# Reading the interface of a minibinder for molybdopterin synthase

The starting design was a 93-residue minibinder that lay with its second and third helices against the catalytic subunit of molybdopterin synthase from Brevundimonas. Nothing described here was made or assayed, so the structures and the binding outcomes alike are computed predictions.

Target sequence: MIRITQDPIDAAELLRGFCQDRLDTGAVVSFTGLTRGRTGDRTVDALTLEAYPGFTERVMEEIEADARARFDIQDALTVHRWGTIAVGEPVIFVAVAAAHRRSAFEAADFLMDHFKTRAPFWKREDGPDGRRWIEPRDQDHADLTRWAEETP

Starting binder: SYMDKLDRLFKILEKILKKKPDKEARFKFEFLKAFFDYIKDTGHYDIEDVKELREGLKEFLESSSDFTDEERDVFRKIIKLLQKLEEELEKNQ

Folding the sequences together gives this model.
Amino acid sequence: MIRITQDPIDAAELLRGFCQDRLDTGAVVSFTGLTRGRTGDRTVDALTLEAYPGFTERVMEEIEADARARFDIQDALTVHRWGTIAVGEPVIFVAVAAAHRRSAFEAADFLMDHFKTRAPFWKREDGPDGRRWIEPRDQDHADLTRWAEETP
Amino acid sequence: SYMDKLDRLFKILEKILKKKPDKEARFKFEFLKAFFDYIKDTGHYDIEDVKELREGLKEFLESSSDFTDEERDVFRKIIKLLQKLEEELEKNQ
Repeated sequence: MIRITQDPIDAAELLRGFCQDRLDTGAVVSFTGLTRGRTGDRTVDALTLEAYPGFTERVMEEIEADARARFDIQDALTVHRWGTIAVGEPVIFVAVAAAHRRSAFEAADFLMDHFKTRAPFWKREDGPDGRRWIEPRDQDHADLTRWAEETP
Repeated sequence: SYMDKLDRLFKILEKILKKKPDKEARFKFEFLKAFFDYIKDTGHYDIEDVKELREGLKEFLESSSDFTDEERDVFRKIIKLLQKLEEELEKNQ
């Protein structure tokens, strides 16, 4: 399930709710992405993400469907925040349920790589040095290459 | 089709924006064009998607003063086609 929201993310509550009443699940893997106070040598105060809600949600739903087709998973939950997000606050929560841990880990990893590269957001960093719009290609390429090289 | 006409006009607009010095405006347009490309390529859209695309384009045009009258006409043609598409979708509800 994909949900985008401007509301703060409570990762602990989301994980607790996601694990509830599962009788045939052997593993849950979760990831929480936080807003960092630095990008390279630049101080960052906040991250602003813009979205077209219908567009972004549907692209992320397609990515989840791809993960469900590739990996033997029972359920997935993604909550992604948009708007202005202060440093140290969660920006994304991902959880995956599967019978076996390998499937849960691989699907969570796949989801994060593809959300980071394909989910349509327009991103801006705000800091004491002013505003900087994040160019998606440079950031996305570097992150994707690293994750691909770490498969067993 | 509406999508073929829109695609040609969006490509013209992309070329116009590549020549402008304002990188922020270009990145905002690339985001808007990614939305259009998605609905064109998938064929999955409704009247609300078309309205959101049209409003995004109007907002983009209103936030910039760096366009000639000829360049603004390209925006107006796209907006008009999107309005016609909204009317077609409303008839088929």

Helix 2 supplied most of the interface. At one end, the binder's Glu24, Phe27 and Lys28 lay over the target's Trp122, Trp133 and Glu135. In the middle, binder Phe31 reached across target Glu50, Ala51, Tyr52, Pro120, Phe121 and Trp122, while binder Leu32, Ala34 and Phe35 covered target Tyr52 and Phe55. Further along, binder Tyr38 rested on a target helix carrying Phe55, Arg58, Val59 and Glu62. From helix 3, Asp49 formed a salt bridge with target Arg58, and Glu52 leaned on target Tyr52.

Each trial made one substitution in the template, meaning the best design up to that point.

## 1. Asp49 to Gly

In the Asp49 to Gly variant, the predicted hold on the target was about as strong as in the template. Removing this helix 3 side chain broke the salt bridge with target Arg58, which the glycine only grazed. However, binder Asp46 paired with that arginine, and binder Glu52 gained hydrogen bonds to the backbone of target Gly54 and Phe55. Binder Glu24 slipped off target Trp122, and binder Phe31 off target Glu50.

The charge at 49 looked dispensable, perhaps because a nearby aspartate could take over. The starting design remained the template.

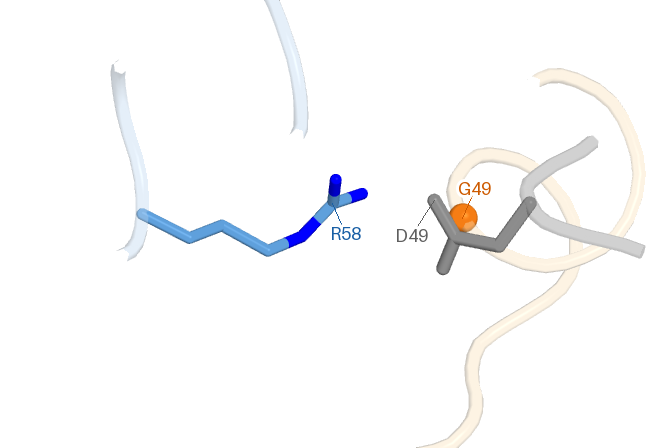
Asp49 to Gly beside target Arg58, with the old side chain in gray, the new one in orange and the target's residues in blue. Here and below, any dashes link polar atoms that lie close in one sampled model; only those that persist from model to model count as bonds in the text.

## 2. Tyr38 to Trp

If I had to sum up the prediction for Tyr38 to Trp in a word, it'd be "better". Like the tyrosine, the tryptophan lay against target Phe55, Arg58 and Glu62 and hydrogen-bonded to Glu62, though it no longer reached Val59. Binder Asp46 and Glu52 picked up the same polar contacts as in trial 1, while binder Phe31 lost touch with target Glu50, Ala51 and Tyr52.

Those polar gains had brought no net benefit before, so I suspect the ring itself helped. An indole offers a broader face to a phenylalanine and an arginine while still donating a hydrogen bond. This variant became the template.

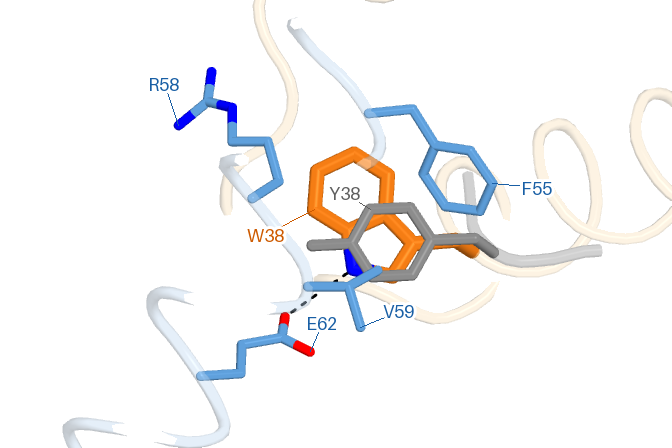
Tyr38 to Trp, shown with target Phe55, Arg58, Val59 and Glu62.

## 3. Phe35 to Lys

For the binder in complex with the target, Phe35 to Lys was predicted to reduce affinity sharply. The phenylalanine had sat in the middle of helix 2 against target Tyr52 and Phe55. With lysine there, no reliable binding arrangement emerged, so there were no new contacts to interpret. Trading a flat, nonpolar ring for a flexible, charged chain probably took away packing that the interface depended on. Phe35 stayed.

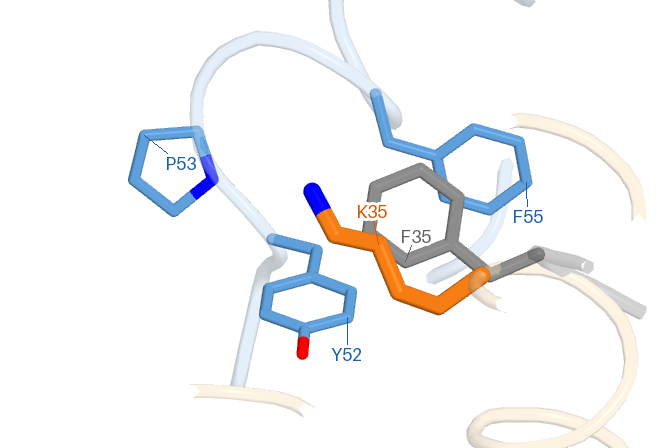
Phe35 to Lys, shown with target Tyr52, Pro53 and Phe55.

## 4. Leu32 to Arg

In this model, Leu32 to Arg appeared to leave the binder far worse at binding the target. The leucine, on helix 2, had simply rested against target Tyr52. Arginine kept that contact, hydrogen-bonded to the tyrosine and formed a salt bridge with target Glu50. Binder Phe31 also regained target Glu50, Ala51 and Tyr52. Against that, binder Trp38 stopped packing on target Glu62, and binder Glu52 lost its bond to the backbone of target Phe55.

The contacts don't explain so large a drop, though fitting in the long side chain may have disturbed the rest of the interface. The substitution was discarded.

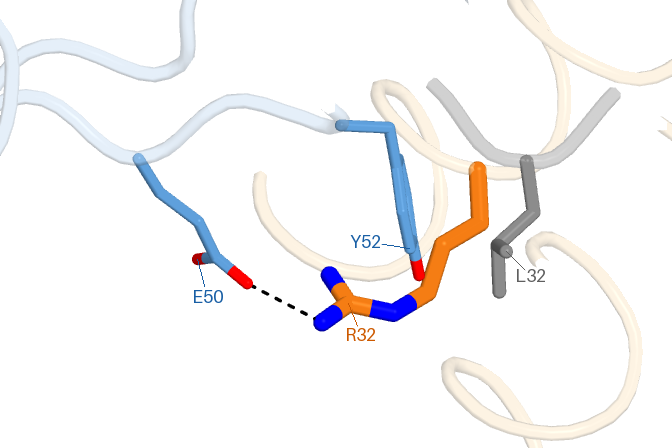
Leu32 to Arg next to target Glu50 and Tyr52.

## 5. Leu32 to Asp

The binder was next altered from Leu32 to Asp, and its predicted grip on the target stayed about as it was. Aspartate preserved the leucine's contact with target Tyr52 and added a hydrogen bond to it. Binder Lys28 also bonded to that tyrosine, and binder Phe31 recovered target Ala51 and Tyr52.

Position 32 evidently didn't have to be hydrophobic, and arginine's trouble may have been its length or its positive charge. The new hydrogen bonds may only have repaid the cost of pulling polar groups out of water. The template kept Leu32.

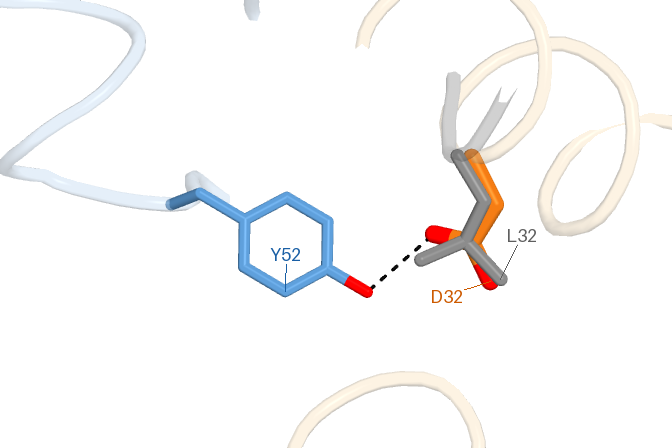
Leu32 to Asp next to target Tyr52.

## 6. Phe35 to Val

With Phe35 to Val, predicted binding deteriorated severely relative to the template. As with lysine, the model could not place the binder with any confidence. Valine is nonpolar, so hydrophobicity alone was not enough here. It is probably too short to span target Tyr52 and Phe55 as the phenylalanine had, and its branching near the backbone is also less comfortable in a helix. Phe35 was retained.

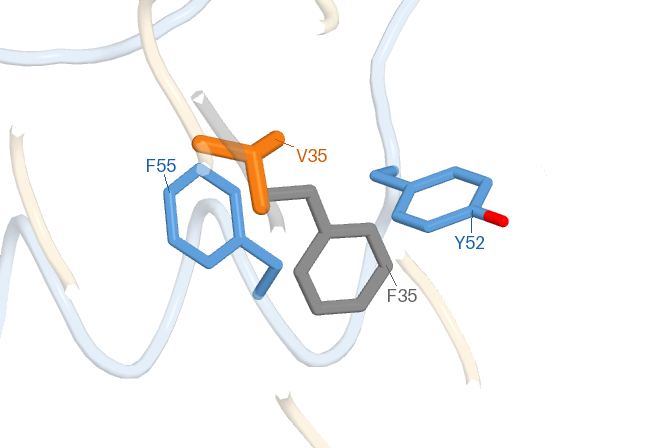
Phe35 to Val, shown with target Tyr52 and Phe55.

## 7. Asp49 to Glu

In the Asp49 to Glu variant, the modelled association with the target was weaker than in the template. Glutamate maintained the salt bridge with target Arg58 and also lay against that side chain, while binder Trp38 regained target Val59.

Nothing in those contacts accounts for the decline. A longer, more flexible acid might have cost more to hold in place, with binder Asp46 already serving the same arginine, but that is a guess. The template was unchanged.

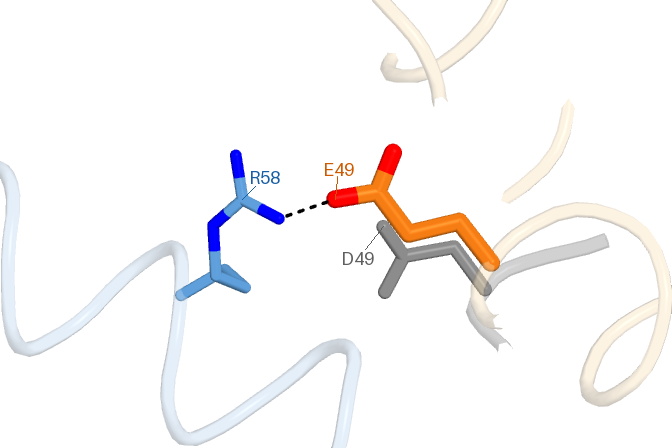
Asp49 to Glu beside target Arg58.

## 8. Phe27 to Leu

My one-word summary of the prediction for Phe27 to Leu would be "neutral". In the current template, this phenylalanine toward the start of helix 2 only brushed target Glu135. Leucine settled against target Trp133 instead. Swapping one modest contact for another near the edge of the site seemed to matter little, and the substitution was not carried forward.

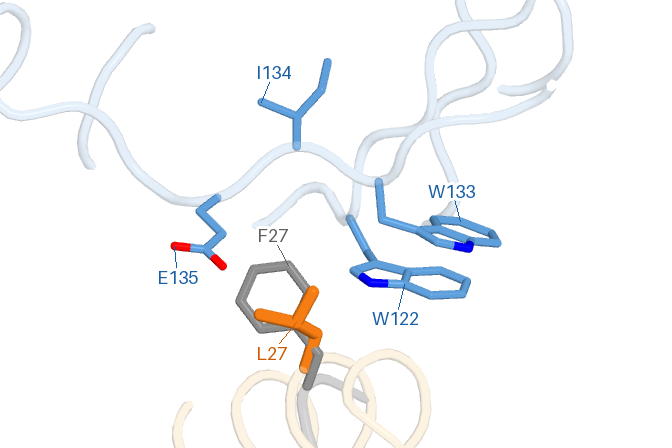
Phe27 to Leu, shown with target Trp122, Trp133, Ile134 and Glu135.

## 9. Asp49 to Leu

Asp49 to Leu was computed to be an affinity-enhancing change for the complex. The salt bridge with target Arg58 gave way to nonpolar packing against the same residue. Binder Phe31 regained target Tyr52, and binder Trp38 regained target Val59 while losing both its packing and its hydrogen bond with target Glu62.

An arginine has a hydrocarbon stretch and a flat face as well as a charge. My reading is that leucine covered that surface while binder Asp46 looked after the charge. That would fit glycine, which offered no packing, and glutamate, which brought an extra acid along with its packing. Leu49 joined Trp38 in the template.

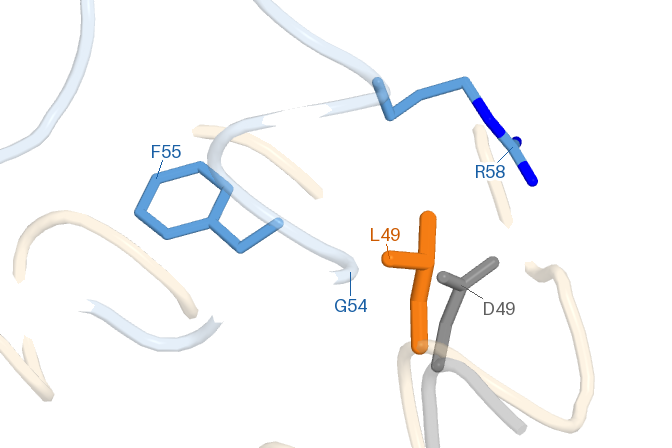
Asp49 to Leu, shown with target Gly54, Phe55 and Arg58.

## 10. Phe31 to Leu

Phe31 to Leu appeared, in the model, to make the binder better at binding the target. The phenylalanine had reached from helix 2 to target Ala51, Tyr52, Pro120, Phe121 and Trp122. Leucine kept Tyr52, Pro120 and Phe121 and let go of the others.

A smaller footprint doesn't explain a gain by itself. The ring's contacts had come and gone in earlier trials, which may mean it fitted awkwardly and the more compact leucine seated more easily. Leu31 was added to the template.

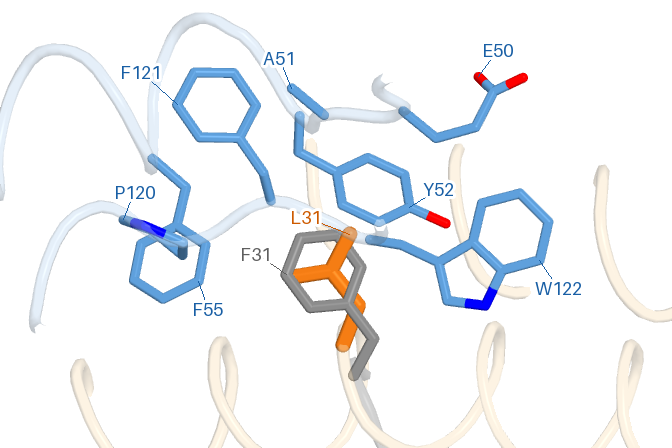
Phe31 to Leu among target Glu50, Ala51, Tyr52, Phe55, Pro120, Phe121 and Trp122.

## 11. Leu49 to Tyr

Changing Leu49 to Tyr loosened the binder's predicted grip. In this template the leucine lay against target Gly54 and Arg58, and tyrosine touched the same residues. The difference was nearby, where binder Asp46 lost its salt bridge with Arg58. The bulkier ring may have interfered with that pairing, which would suggest a size limit at position 49. Leu49 stayed.

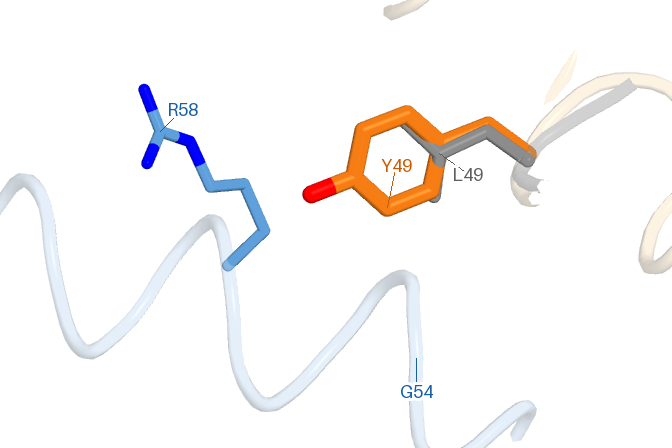
Leu49 to Tyr with target Gly54 and Arg58, the old binder laid onto the new pose.

## 12. Ala34 to Glu

With Ala34 to Glu, predicted binding held roughly steady against the template. The alanine on helix 2 had made only glancing contact with target Phe55, whereas glutamate was long enough to rest against it. Any benefit may have been offset by bringing a charge near a nonpolar surface. The position seemed tolerant, and the template kept its alanine.

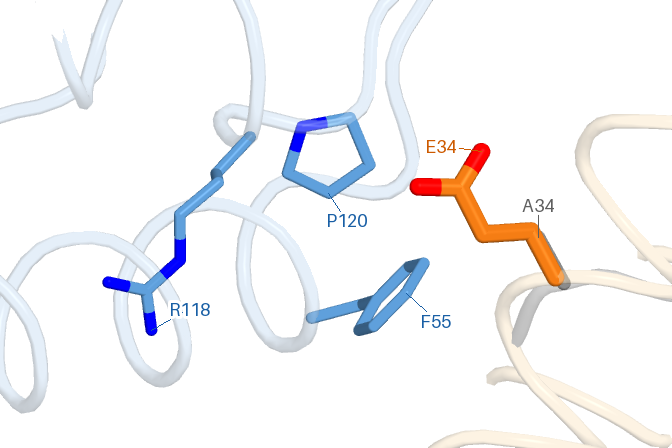
Ala34 to Glu, shown with target Phe55, Arg118 and Pro120.

## 13. Phe35 to Leu

In the Phe35 to Leu variant, the predicted interaction was weaker than in the template. Leucine still packed against target Phe55 but no longer reached Tyr52. Binder His44, in the loop after helix 2, also lost its hydrogen bond to target Glu62.

Unlike lysine and valine, leucine left the complex with a recognizable arrangement. Taken together, these results suggested that position 35 needed a nonpolar side chain broad enough to engage both target rings. Phe35 was kept.

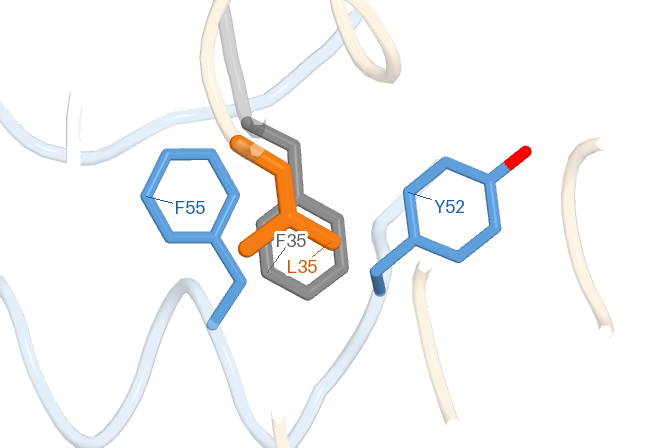
Phe35 to Leu, shown with target Tyr52 and Phe55.

## 14. Lys28 to Arg

In a word, the prediction for Lys28 to Arg was "unchanged". Both side chains reached from helix 2 to lie against target Trp122, and arginine added a salt bridge with target Glu50. Ion pairs near the rim of an interface compete with water and often yield little, which may be what happened here. The template kept Lys28.

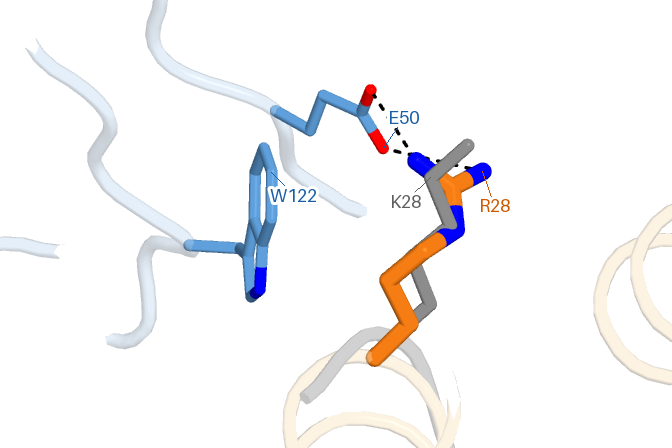
Lys28 to Arg next to target Glu50 and Trp122.

## 15. Glu48 to Gly

For the complex, Glu48 to Gly came out as an essentially affinity-neutral change in the prediction. Neither residue at this helix 3 position made lasting contact with the target. Glycine tends to destabilize helices, but no such cost showed in the outcome. The substitution was not adopted.

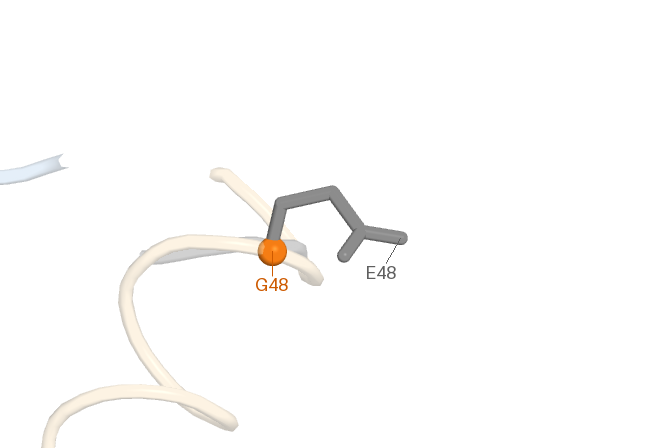
Glu48 to Gly, with no target residue close enough to be drawn.

## 16. Phe67 to Leu

In this model, Phe67 to Leu appeared to leave the binder no better or worse at binding the target. The position lay in a binder loop, and neither side chain engaged the target consistently, so a swap between nonpolar residues presumably had little to disturb. The template stayed as it was.

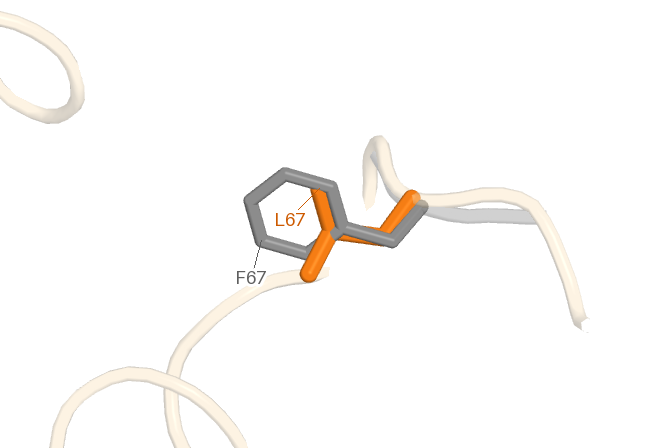
Phe67 to Leu, with the old binder laid onto the new pose and no target residue near enough to be drawn.

## The best design

The overall best was the design from trial 10, which combined Tyr38 to Trp, Asp49 to Leu and Phe31 to Leu. It was predicted to bind far better than the starting design, and its interface was modelled with confidence.

Final binder: SYMDKLDRLFKILEKILKKKPDKEARFKFELLKAFFDWIKDTGHYDIELVKELREGLKEFLESSSDFTDEERDVFRKIIKLLQKLEEELEKNQ

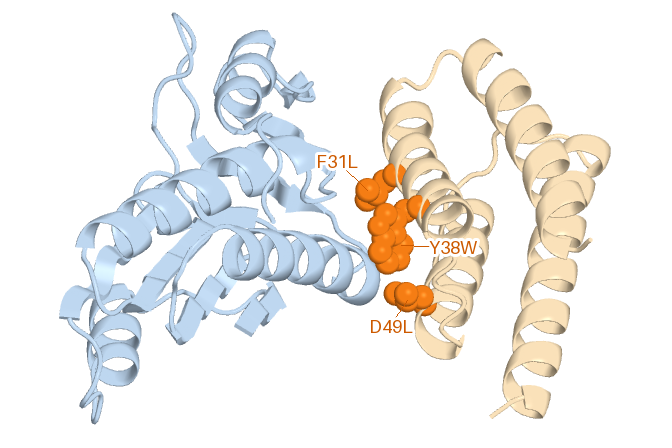
The whole final complex, with the target in pale blue, the binder in pale orange and the side chains that differ from the start as orange spheres.

## What this target wants from a binder

The predictions favored a well-fitted nonpolar core on helix 2. Binder Phe35, spanning target Tyr52 and Phe55, was best left alone, since every replacement tried did worse. Position 31 preferred leucine to phenylalanine against target Tyr52, Pro120 and Phe121. Position 38 preferred tryptophan to tyrosine over target Phe55, Arg58, Val59 and Glu62. At position 49, a medium-sized nonpolar side chain did best against target Gly54 and Arg58.

Polar contacts framed that core in the final model. Binder Asp46 paired with target Arg58, binder His44 bonded to target Glu62, binder Glu52 bonded to the backbone of target Gly54 and Phe55, and binder Glu24 paired with target Arg131. None of those binder residues was substituted, so their individual worth remained unknown.

Binder positions 27, 28, 34, 48 and 67 tolerated the changes tried, and position 32 accepted aspartate. The predictions argued against a smaller or charged residue at 35, arginine at 32, and glutamate or tyrosine at 49. Above all, they favored side chains sized to fit the target's surface, and an added salt bridge or hydrogen bond was no guarantee of tighter predicted binding.